# Tuning a minibinder for guanylyl cyclase-activating protein 2

The target is chicken guanylyl cyclase-activating protein 2: GQQFTNAEGEQTEIDVAELQEWYKKFVVECPSGTLFMHEFKRFFGVQDNHEAAEYIENMFRAFDKNGDNTIDFLEYVAALNLVLRGKLEHKLRWTFKVYDKDGNGCIDKPELLEIVESIYKLKKVCRSEVEERTPLLTPEEVVDRIFQLVDENGDGQLSLDEFIDGARKDKWVMKMLQMDVNPGGWISEQRRKSALF

The starting design is a 64-residue minibinder: QSEEEYERLKREKRFLVRRIEELLEELVEVDDPKERREIKKMIIELFEELMRVEEMIKEFERQQ

The predicted pose of the binder on its target:
Amino acid sequence: GQQFTNAEGEQTEIDVAELQEWYKKFVVECPSGTLFMHEFKRFFGVQDNHEAAEYIENMFRAFDKNGDNTIDFLEYVAALNLVLRGKLEHKLRWTFKVYDKDGNGCIDKPELLEIVESIYKLKKVCRSEVEERTPLLTPEEVVDRIFQLVDENGDGQLSLDEFIDGARKDKWVMKMLQMDVNPGGWISEQRRKSALF
Amino acid sequence: QSEEEYERLKREKRFLVRRIEELLEELVEVDDPKERREIKKMIIELFEELMRVEEMIKEFERQQ
């Protein structure tokens, strides 16, 4: 954050100093202007954390719009901005697109469970949360609540709109799906762990 | 006066940050390669201006 001009540590602004540092590092380490998956993971320092690596891999796939297994710096920054400052609906739409493996606009119960588990894993890894937030619901309970709320389809599948509508109807589901992590703090901690190697 | 310039710089910084954020959101949703390249170009230009504004703000704060 900008500590020089800011009386509060909770502003919504992009950390300009952090963005400058990321750009400088990117130019030096990725002269092609693009990142492969292993480089993306290395930027986050998650090579040794399977749970965090899984989430980072899903992020990479979501932003690899061309399907060429690369993303550029600005796509990386756009992904972080979406996660950090995006509206909940935007975050849910993005997450749905990542896990709709068939691309058919629907997810089933196992896929929804995978989404929810991924969100839980990220929340556990993030050190920006000073106090542990005991999950009010297990991933399975979240999935069951969503399906119960939209049970009219009976086919065990949810469209994007059904997923969002179901999540909005239950404040506990919405709270558990919120991705209010601090990517800046989390990234700094991963870099510190990587530098020890 | 110098206080007016400081406040102007801070307003300009907030504007640039907000505009960059809007373009980053658009970049996530746009698929057309030509539009994506144009958005990326705009982000880079705004970021360069933001860096200049940020440096001027830092200089002002050092004088205090």

Every structure and binding outcome here comes from computational prediction, and none has been measured.

## The binder's two helices and connecting loop

Round 1 tries R14I/V28M/E61S, and there is reason to expect that binding is neither stronger nor weaker. Helix 1 trades an arginine for isoleucine and a valine for the longer methionine, while helix 2 loses an acid. Neither this variant nor its parent, the starting design, settles into a reliable position on the target, so there are no contacts to compare. The parent changes only when a variant beats it.

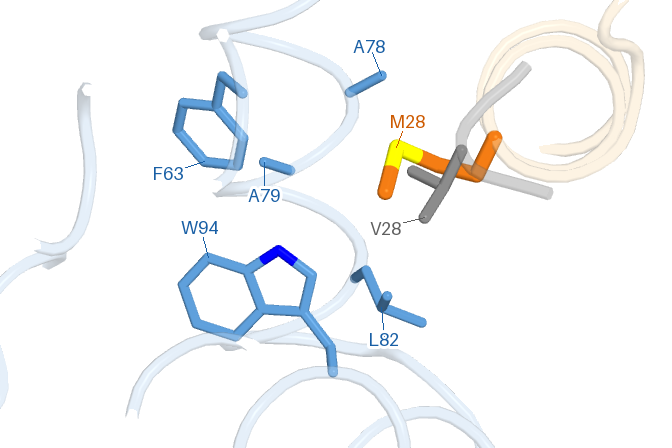
V28M near target F63, L82 and W94, with the old side chain in gray, the new one in orange and target residues in blue. The close-ups each come from a single predicted structure, whose polar contacts are dashed; only those that persist from model to model count as bonds in the text.

In round 2, V17K/L24W/K40R would seem to leave predicted affinity where it was. Helix 1 gains a positive charge and a large aromatic ring, and position 40 in helix 2 stays basic. No convincing complex emerges.

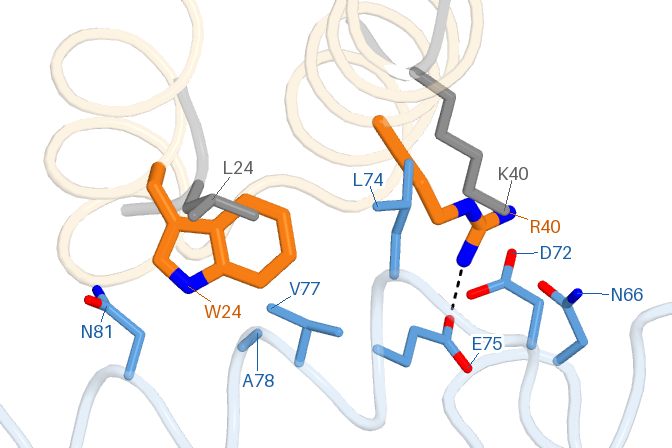
L24W and K40R with target D72, L74, E75 and N81.

Round 3 brings L24F/L27Y/E29N: computed binding holds steady at the parent's poor level. Two leucines in helix 1 become aromatic and an acid becomes an amide. Rings offer broad surfaces for packing, but these find no dependable partner.

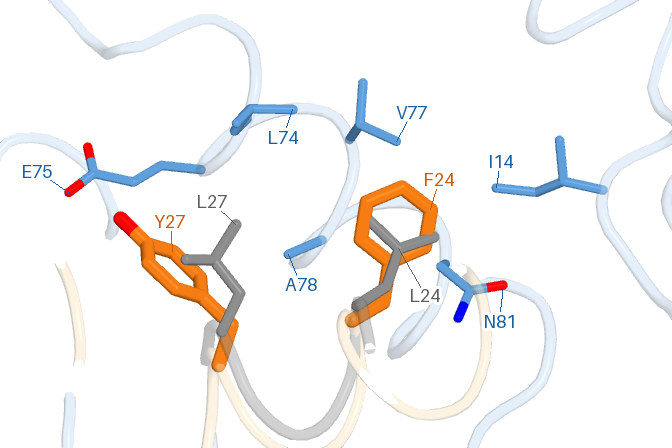
L24F and L27Y with target I14, L74, V77 and N81.

For round 4, the prediction is that K10Q/V17I/L24M leaves binding unchanged. These milder helix 1 mutations remove a charge, slightly enlarge a branched side chain and make another hydrophobic one more flexible. The binder's placement remains uncertain.

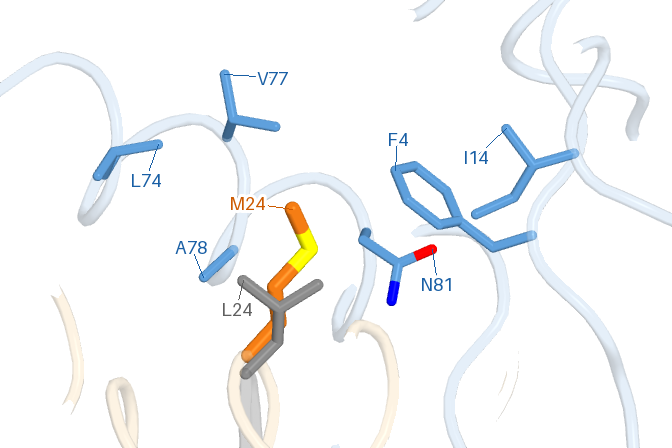
L24M with target I14, V77, A78 and N81.

The K10H/K40T/F47Y variant of round 5 may well bind as poorly as the parent, going by the model. Each helix gives up a lysine, and the ring at position 47 in helix 2 gains a hydroxyl, without producing a credible interface.

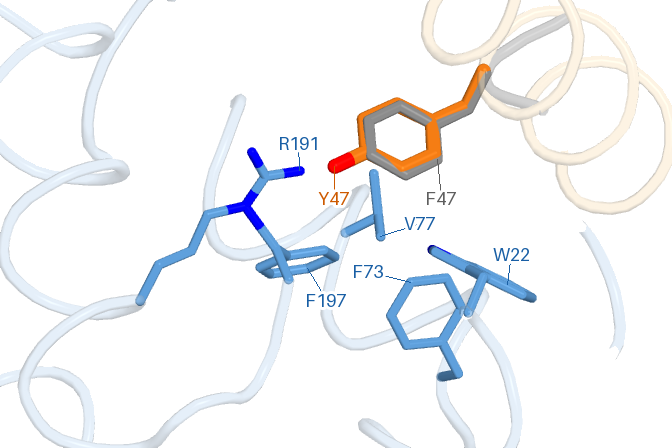
F47Y with target W22, F73 and V77, the old binder laid onto the new pose.

Round 6 tests L24A/F47I/M51F, which is expected to make binding neither stronger nor weaker. Position 24 shrinks to a methyl group, and helix 2 effectively moves its phenylalanine one turn along. The reshaped surface still has no clear fit.

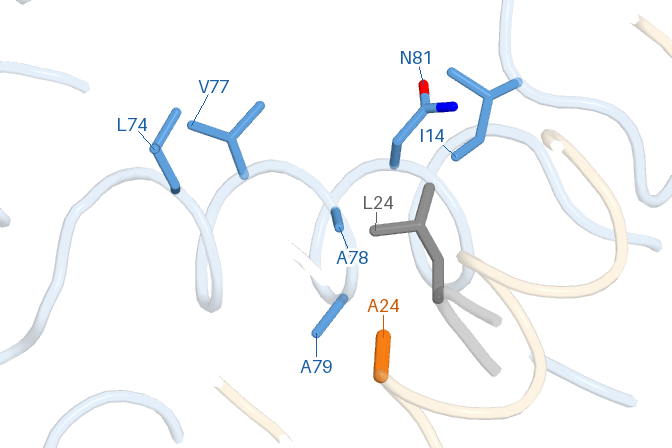
L24A with target L74, V77, A78 and N81.

It would seem that round 7, L24A/M51W/R52M, leaves modelled affinity as low as before. The same alanine now accompanies a greasier helix 2, with a bulky tryptophan and one less charge. No trustworthy contacts result.

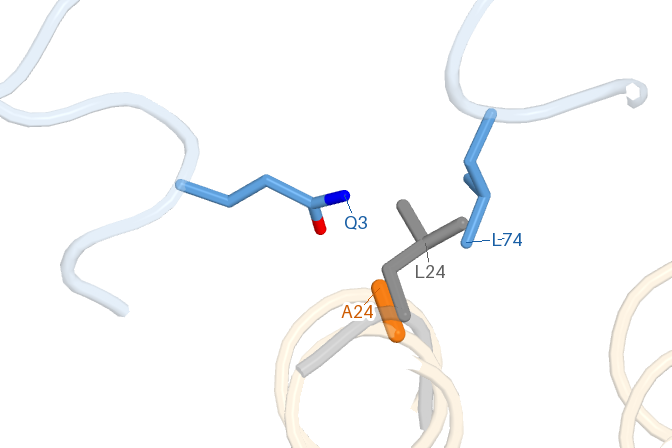
L24A with target Q3 and L74, the old binder laid onto the new pose.

Round 8 is E21F/L24I/E29Y: predicted binding stays level with the parent's. Two helix 1 glutamates turn aromatic, and the branch point at position 24 moves closer to the backbone. The added hydrophobic surface does not anchor the binder.

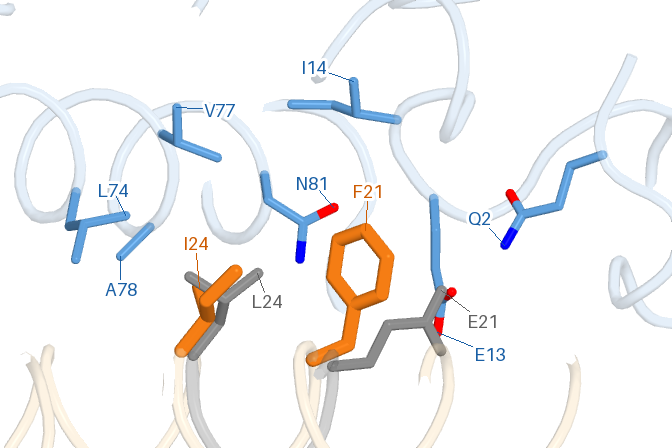
E21F and L24I with target E13, I14, V77 and N81.

The forecast for round 9 is that K10D/L24V/D31Q/K40I leaves binding unchanged. It reverses a charge and trims a leucine in helix 1, then neutralizes the loop's aspartate and a helix 2 lysine. Where the binder sits is still unresolved.

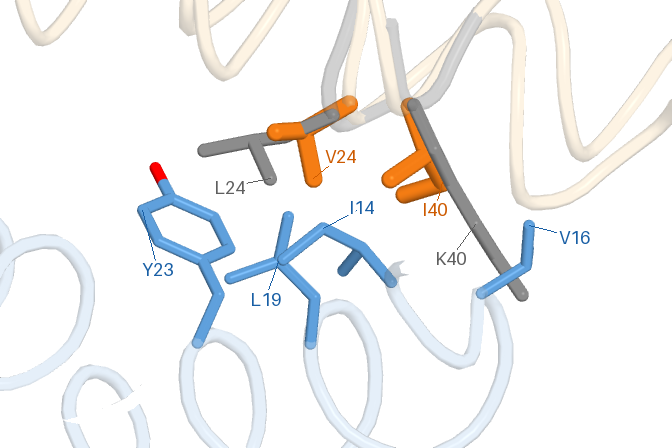
K40I and L24V with target I14, V16, L19 and Y23, the old binder laid onto the new pose.

In round 10, the Y6H/D31Y/K40E variant is predicted to bind about as weakly as the parent. Helix 1 gets a smaller ring, the loop gains an aromatic and position 40 flips from positive to negative. With no reliable complex, the starting design remains the parent.

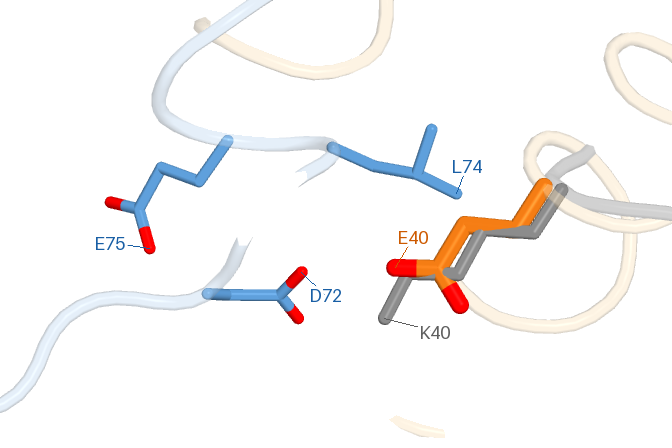
K40E with target D72, L74 and E75.

Round 11 tries V17A/E29D/E55D, and there is reason to expect stronger binding. All three side chains get shorter, and the binder now takes up a defined position. D29, at the end of helix 1, rests against target H90 and hydrogen bonds to it, and it also makes a backbone hydrogen bond with target K97. A17, earlier in that helix, only grazes target V16, and D55 in helix 2 has no lasting contact.

Aspartate may hold its carboxylate at a better distance from the histidine than glutamate does, and alanine may let helix 1 approach more closely. Neither mutation is isolated, so both ideas are inferences. All three mutations pass into the new parent.

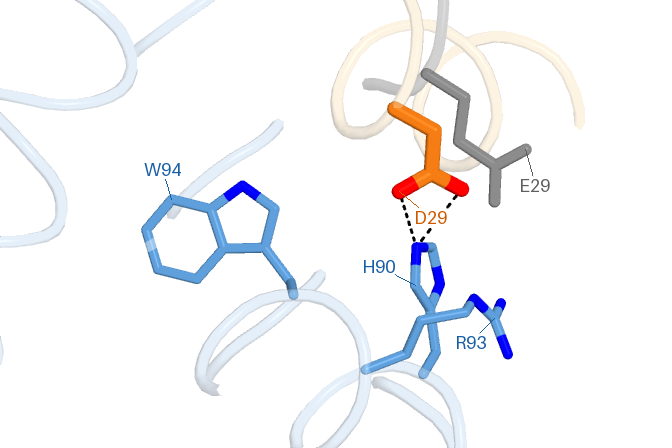
E29D with target H90, R93 and W94.

## The pocket around binder position 28

In round 12, E21Y/E25Y/V28Q would seem to leave predicted affinity far lower. In the parent's helix 1, E21 lies against target I14 and E25 against target H90, while V28 nestles among target F63, A78, L82 and W94. The variant has no reliable placement. A polar amide is probably costly to bury in that hydrophobic pocket, although the two large tyrosines could also interfere.

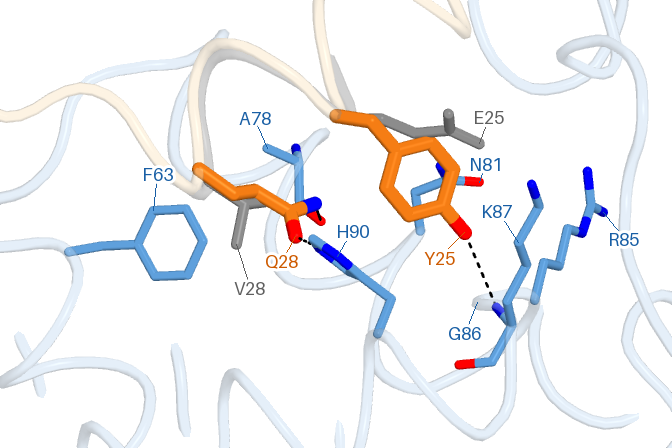
V28Q and E25Y with target F63, A78, N81 and H90.

Round 13 brings R14K/V28H/L50H: computed binding deteriorates sharply. The parent's R14 only brushes target E13, but V28 occupies the pocket and L50, in helix 2, leans on target V16. Histidine puts a polar ring at both hydrophobic contacts, a plausible reason why the complex is no longer well defined.

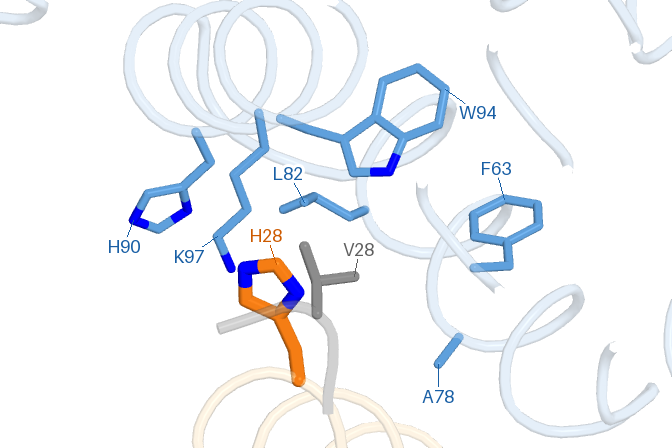
V28H with target F63, L82, H90 and W94.

For round 14, the prediction is that E21I/V28L/D55W greatly weakens binding. It replaces the glutamate beside target I14, enlarges the pocket residue and adds tryptophan at a position with no steady partner. The binder loses its defined position. Leucine is hydrophobic too, so the pocket may select for size and shape, but either companion mutation could be responsible.

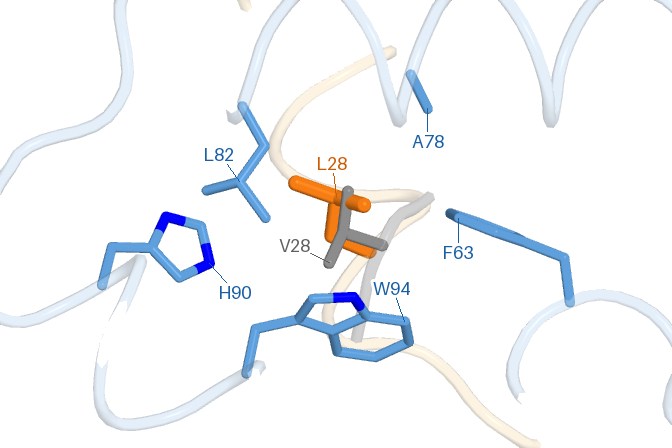
V28L with target F63, A78, L82 and W94.

The E25T/V28I/D31A variant of round 15 may well bind less tightly than the parent, according to the model. Threonine shortens the side chain next to target H90, isoleucine adds a carbon in the pocket, and alanine removes the loop's salt bridges to target K65 and K97. Placement again becomes uncertain, perhaps through crowding, lost charge pairing or both. The round 11 design remains the parent.

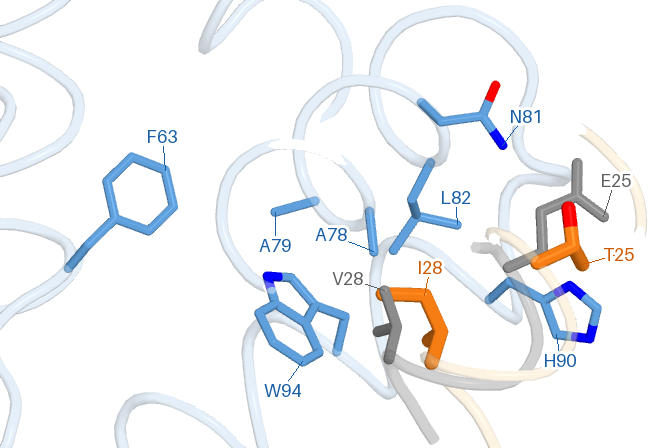
V28I and E25T with target F63, L82, H90 and W94.

## Around target V16, L19 and Q20

Round 16 tests E25Q/L50Q/E54S, which is expected to make binding neither much stronger nor much weaker. Q25 keeps the contact with target H90, suggesting that it needs no negative charge. Q50 still lies against target V16 and adds a hydrogen bond to its backbone, while position 54 shifts from skimming target Q20 to skimming target V16.

Elsewhere, binder K13 gains a salt bridge to target D15, and binder A17 and I20 settle against target E13 and I14, respectively. However, binder D31 loses its bridge to target K97. The gains and losses may cancel, and the mutations are not kept.

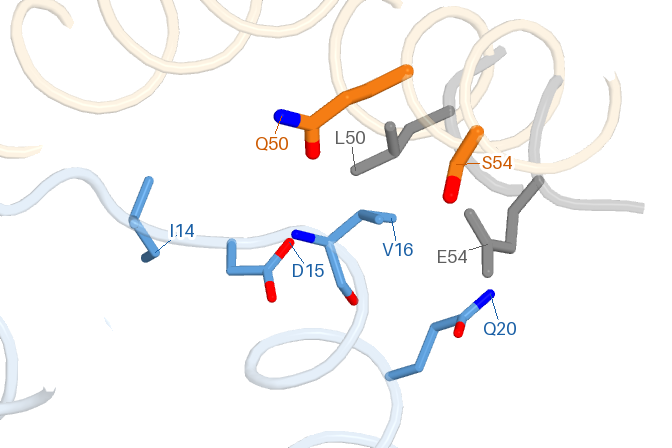
L50Q and E54S with target I14, D15, V16 and Q20.

It would seem that round 17, P33M/F47I/L50I/E54N, leaves modelled affinity slightly higher. At the start of helix 2, M33 reaches target K65, whereas proline had no consistent contact. I47 keeps phenylalanine's contact with target L19 but gives up target Q20. I50 stays on target V16, joined by N54, whose glutamate predecessor barely reached target Q20.

Methionine can lie along a lysine's hydrocarbon stem, and asparagine is easier to place beside a valine than a charged residue is. Either could contribute to the small gain. All four mutations carry forward.

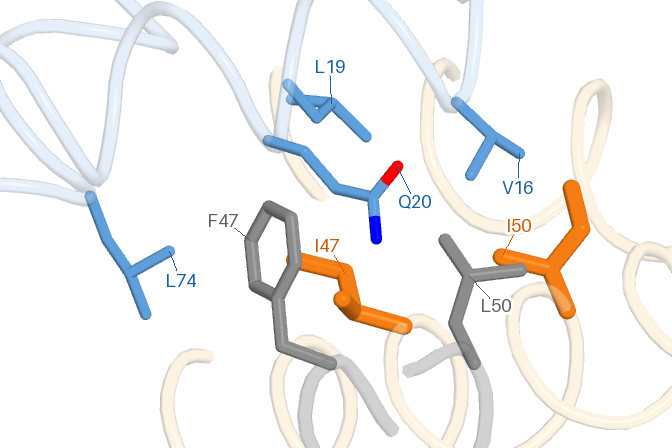
F47I and L50I with target V16, L19, Q20 and L74.

Round 18 is A17I/L27W/D29L/I50F: predicted binding falls far below the new parent's. In that parent, A17 lightly touches target E13 and I14, L27 sits on target L74, and I50 meets target V16. All three grow, which may crowd the interface, and leucine cannot replace the side-chain hydrogen bond from D29 to target H90. No dependable complex remains to separate these explanations, and the parent stays.

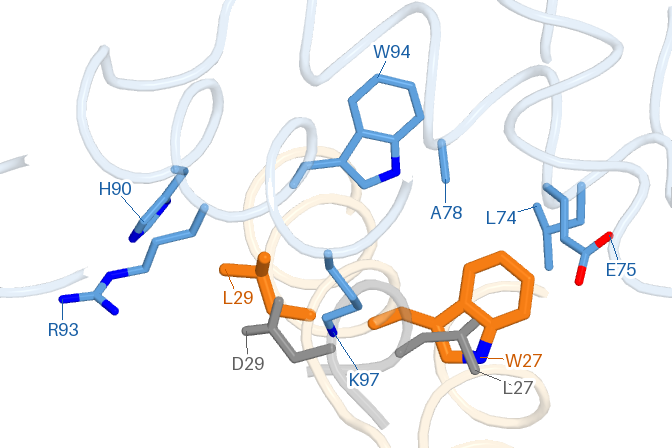
D29L and L27W with target L74, H90, W94 and K97.

For round 19, the prediction is that I43L/M51F/Q63N greatly strengthens binding. All three sit in helix 2. Where M51 touched only target Q20, F51 spreads across target L19, Q20 and Y23, a patch whose leucine and tyrosine suit an aromatic ring. L43 keeps isoleucine's contact with target L74, and position 63 has no steady contact before or after. In helix 1, A17 gains a backbone-to-backbone hydrogen bond with target I14, R18 meets target E13, and E21 meets target T12.

F51 is a tempting explanation, but it is not tested alone. M51F also appears without benefit in round 6, alongside L24A and without the round 11 mutations, so any contribution probably depends on the rest of the interface. All three mutations are kept.

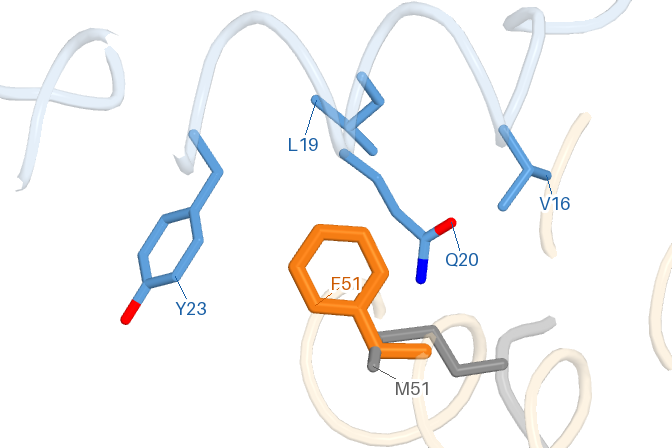
M51F with target V16, L19, Q20 and Y23.

## The interface as a whole

The best design is the round 19 variant, carrying V17A/E29D/P33M/I43L/F47I/L50I/M51F/E54N/E55D/Q63N. It is predicted to bind far better than the start, though confidence in its interface is only moderate.

Its sequence is: QSEEEYERLKREKRFLARRIEELLEELVDVDDMKERREIKKMLIELIEEIFRVNDMIKEFERNQ

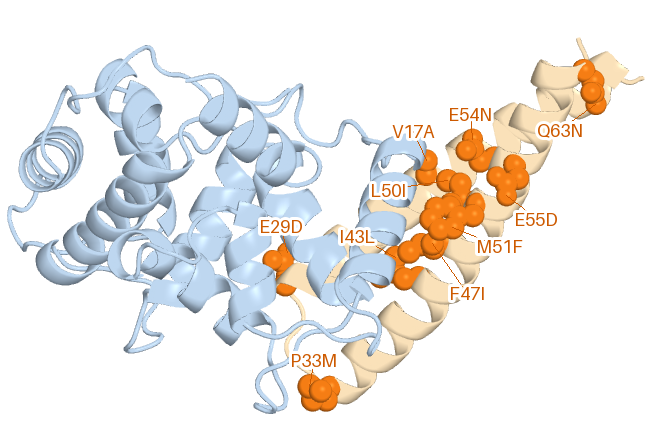
The final complex, with the target in pale blue, the binder in pale orange and side chains that differ from the start as orange spheres.

The predictions favor a binder with a hydrophobic face shared between its helices. On helix 1, that means a compact valine at 28 for the pocket of target F63, A78, L82 and W94, supported by I20 on target I14 and L24 on target V77, A78 and N81. Aliphatic residues at binder positions 27, 43 and 44 surround target L74. Farther along helix 2, the favored combination is isoleucine at 47 and 50, against target L19 and V16, and phenylalanine at 51, reaching target Y23.

Polar contacts frame that face. The favored design pairs a short acid at 29 with target H90 and keeps a small residue at 17, where its backbone bonds to target I14. Binder D31 forms a salt bridge with target K65, binder R36 with target E75, and binder K40 with target D72 and E75. Binder N54 and K58 hydrogen bond to target Q20.

Because the mutations come in groups, the warnings are tentative. The predictions argue against larger or polar residues at 28, added bulk at 17 and 27, rings at 50, and removing the acids at 29 and 31. They favor side chains sized to their patch of the target, with an aromatic ring at 51, where there appears to be room for one.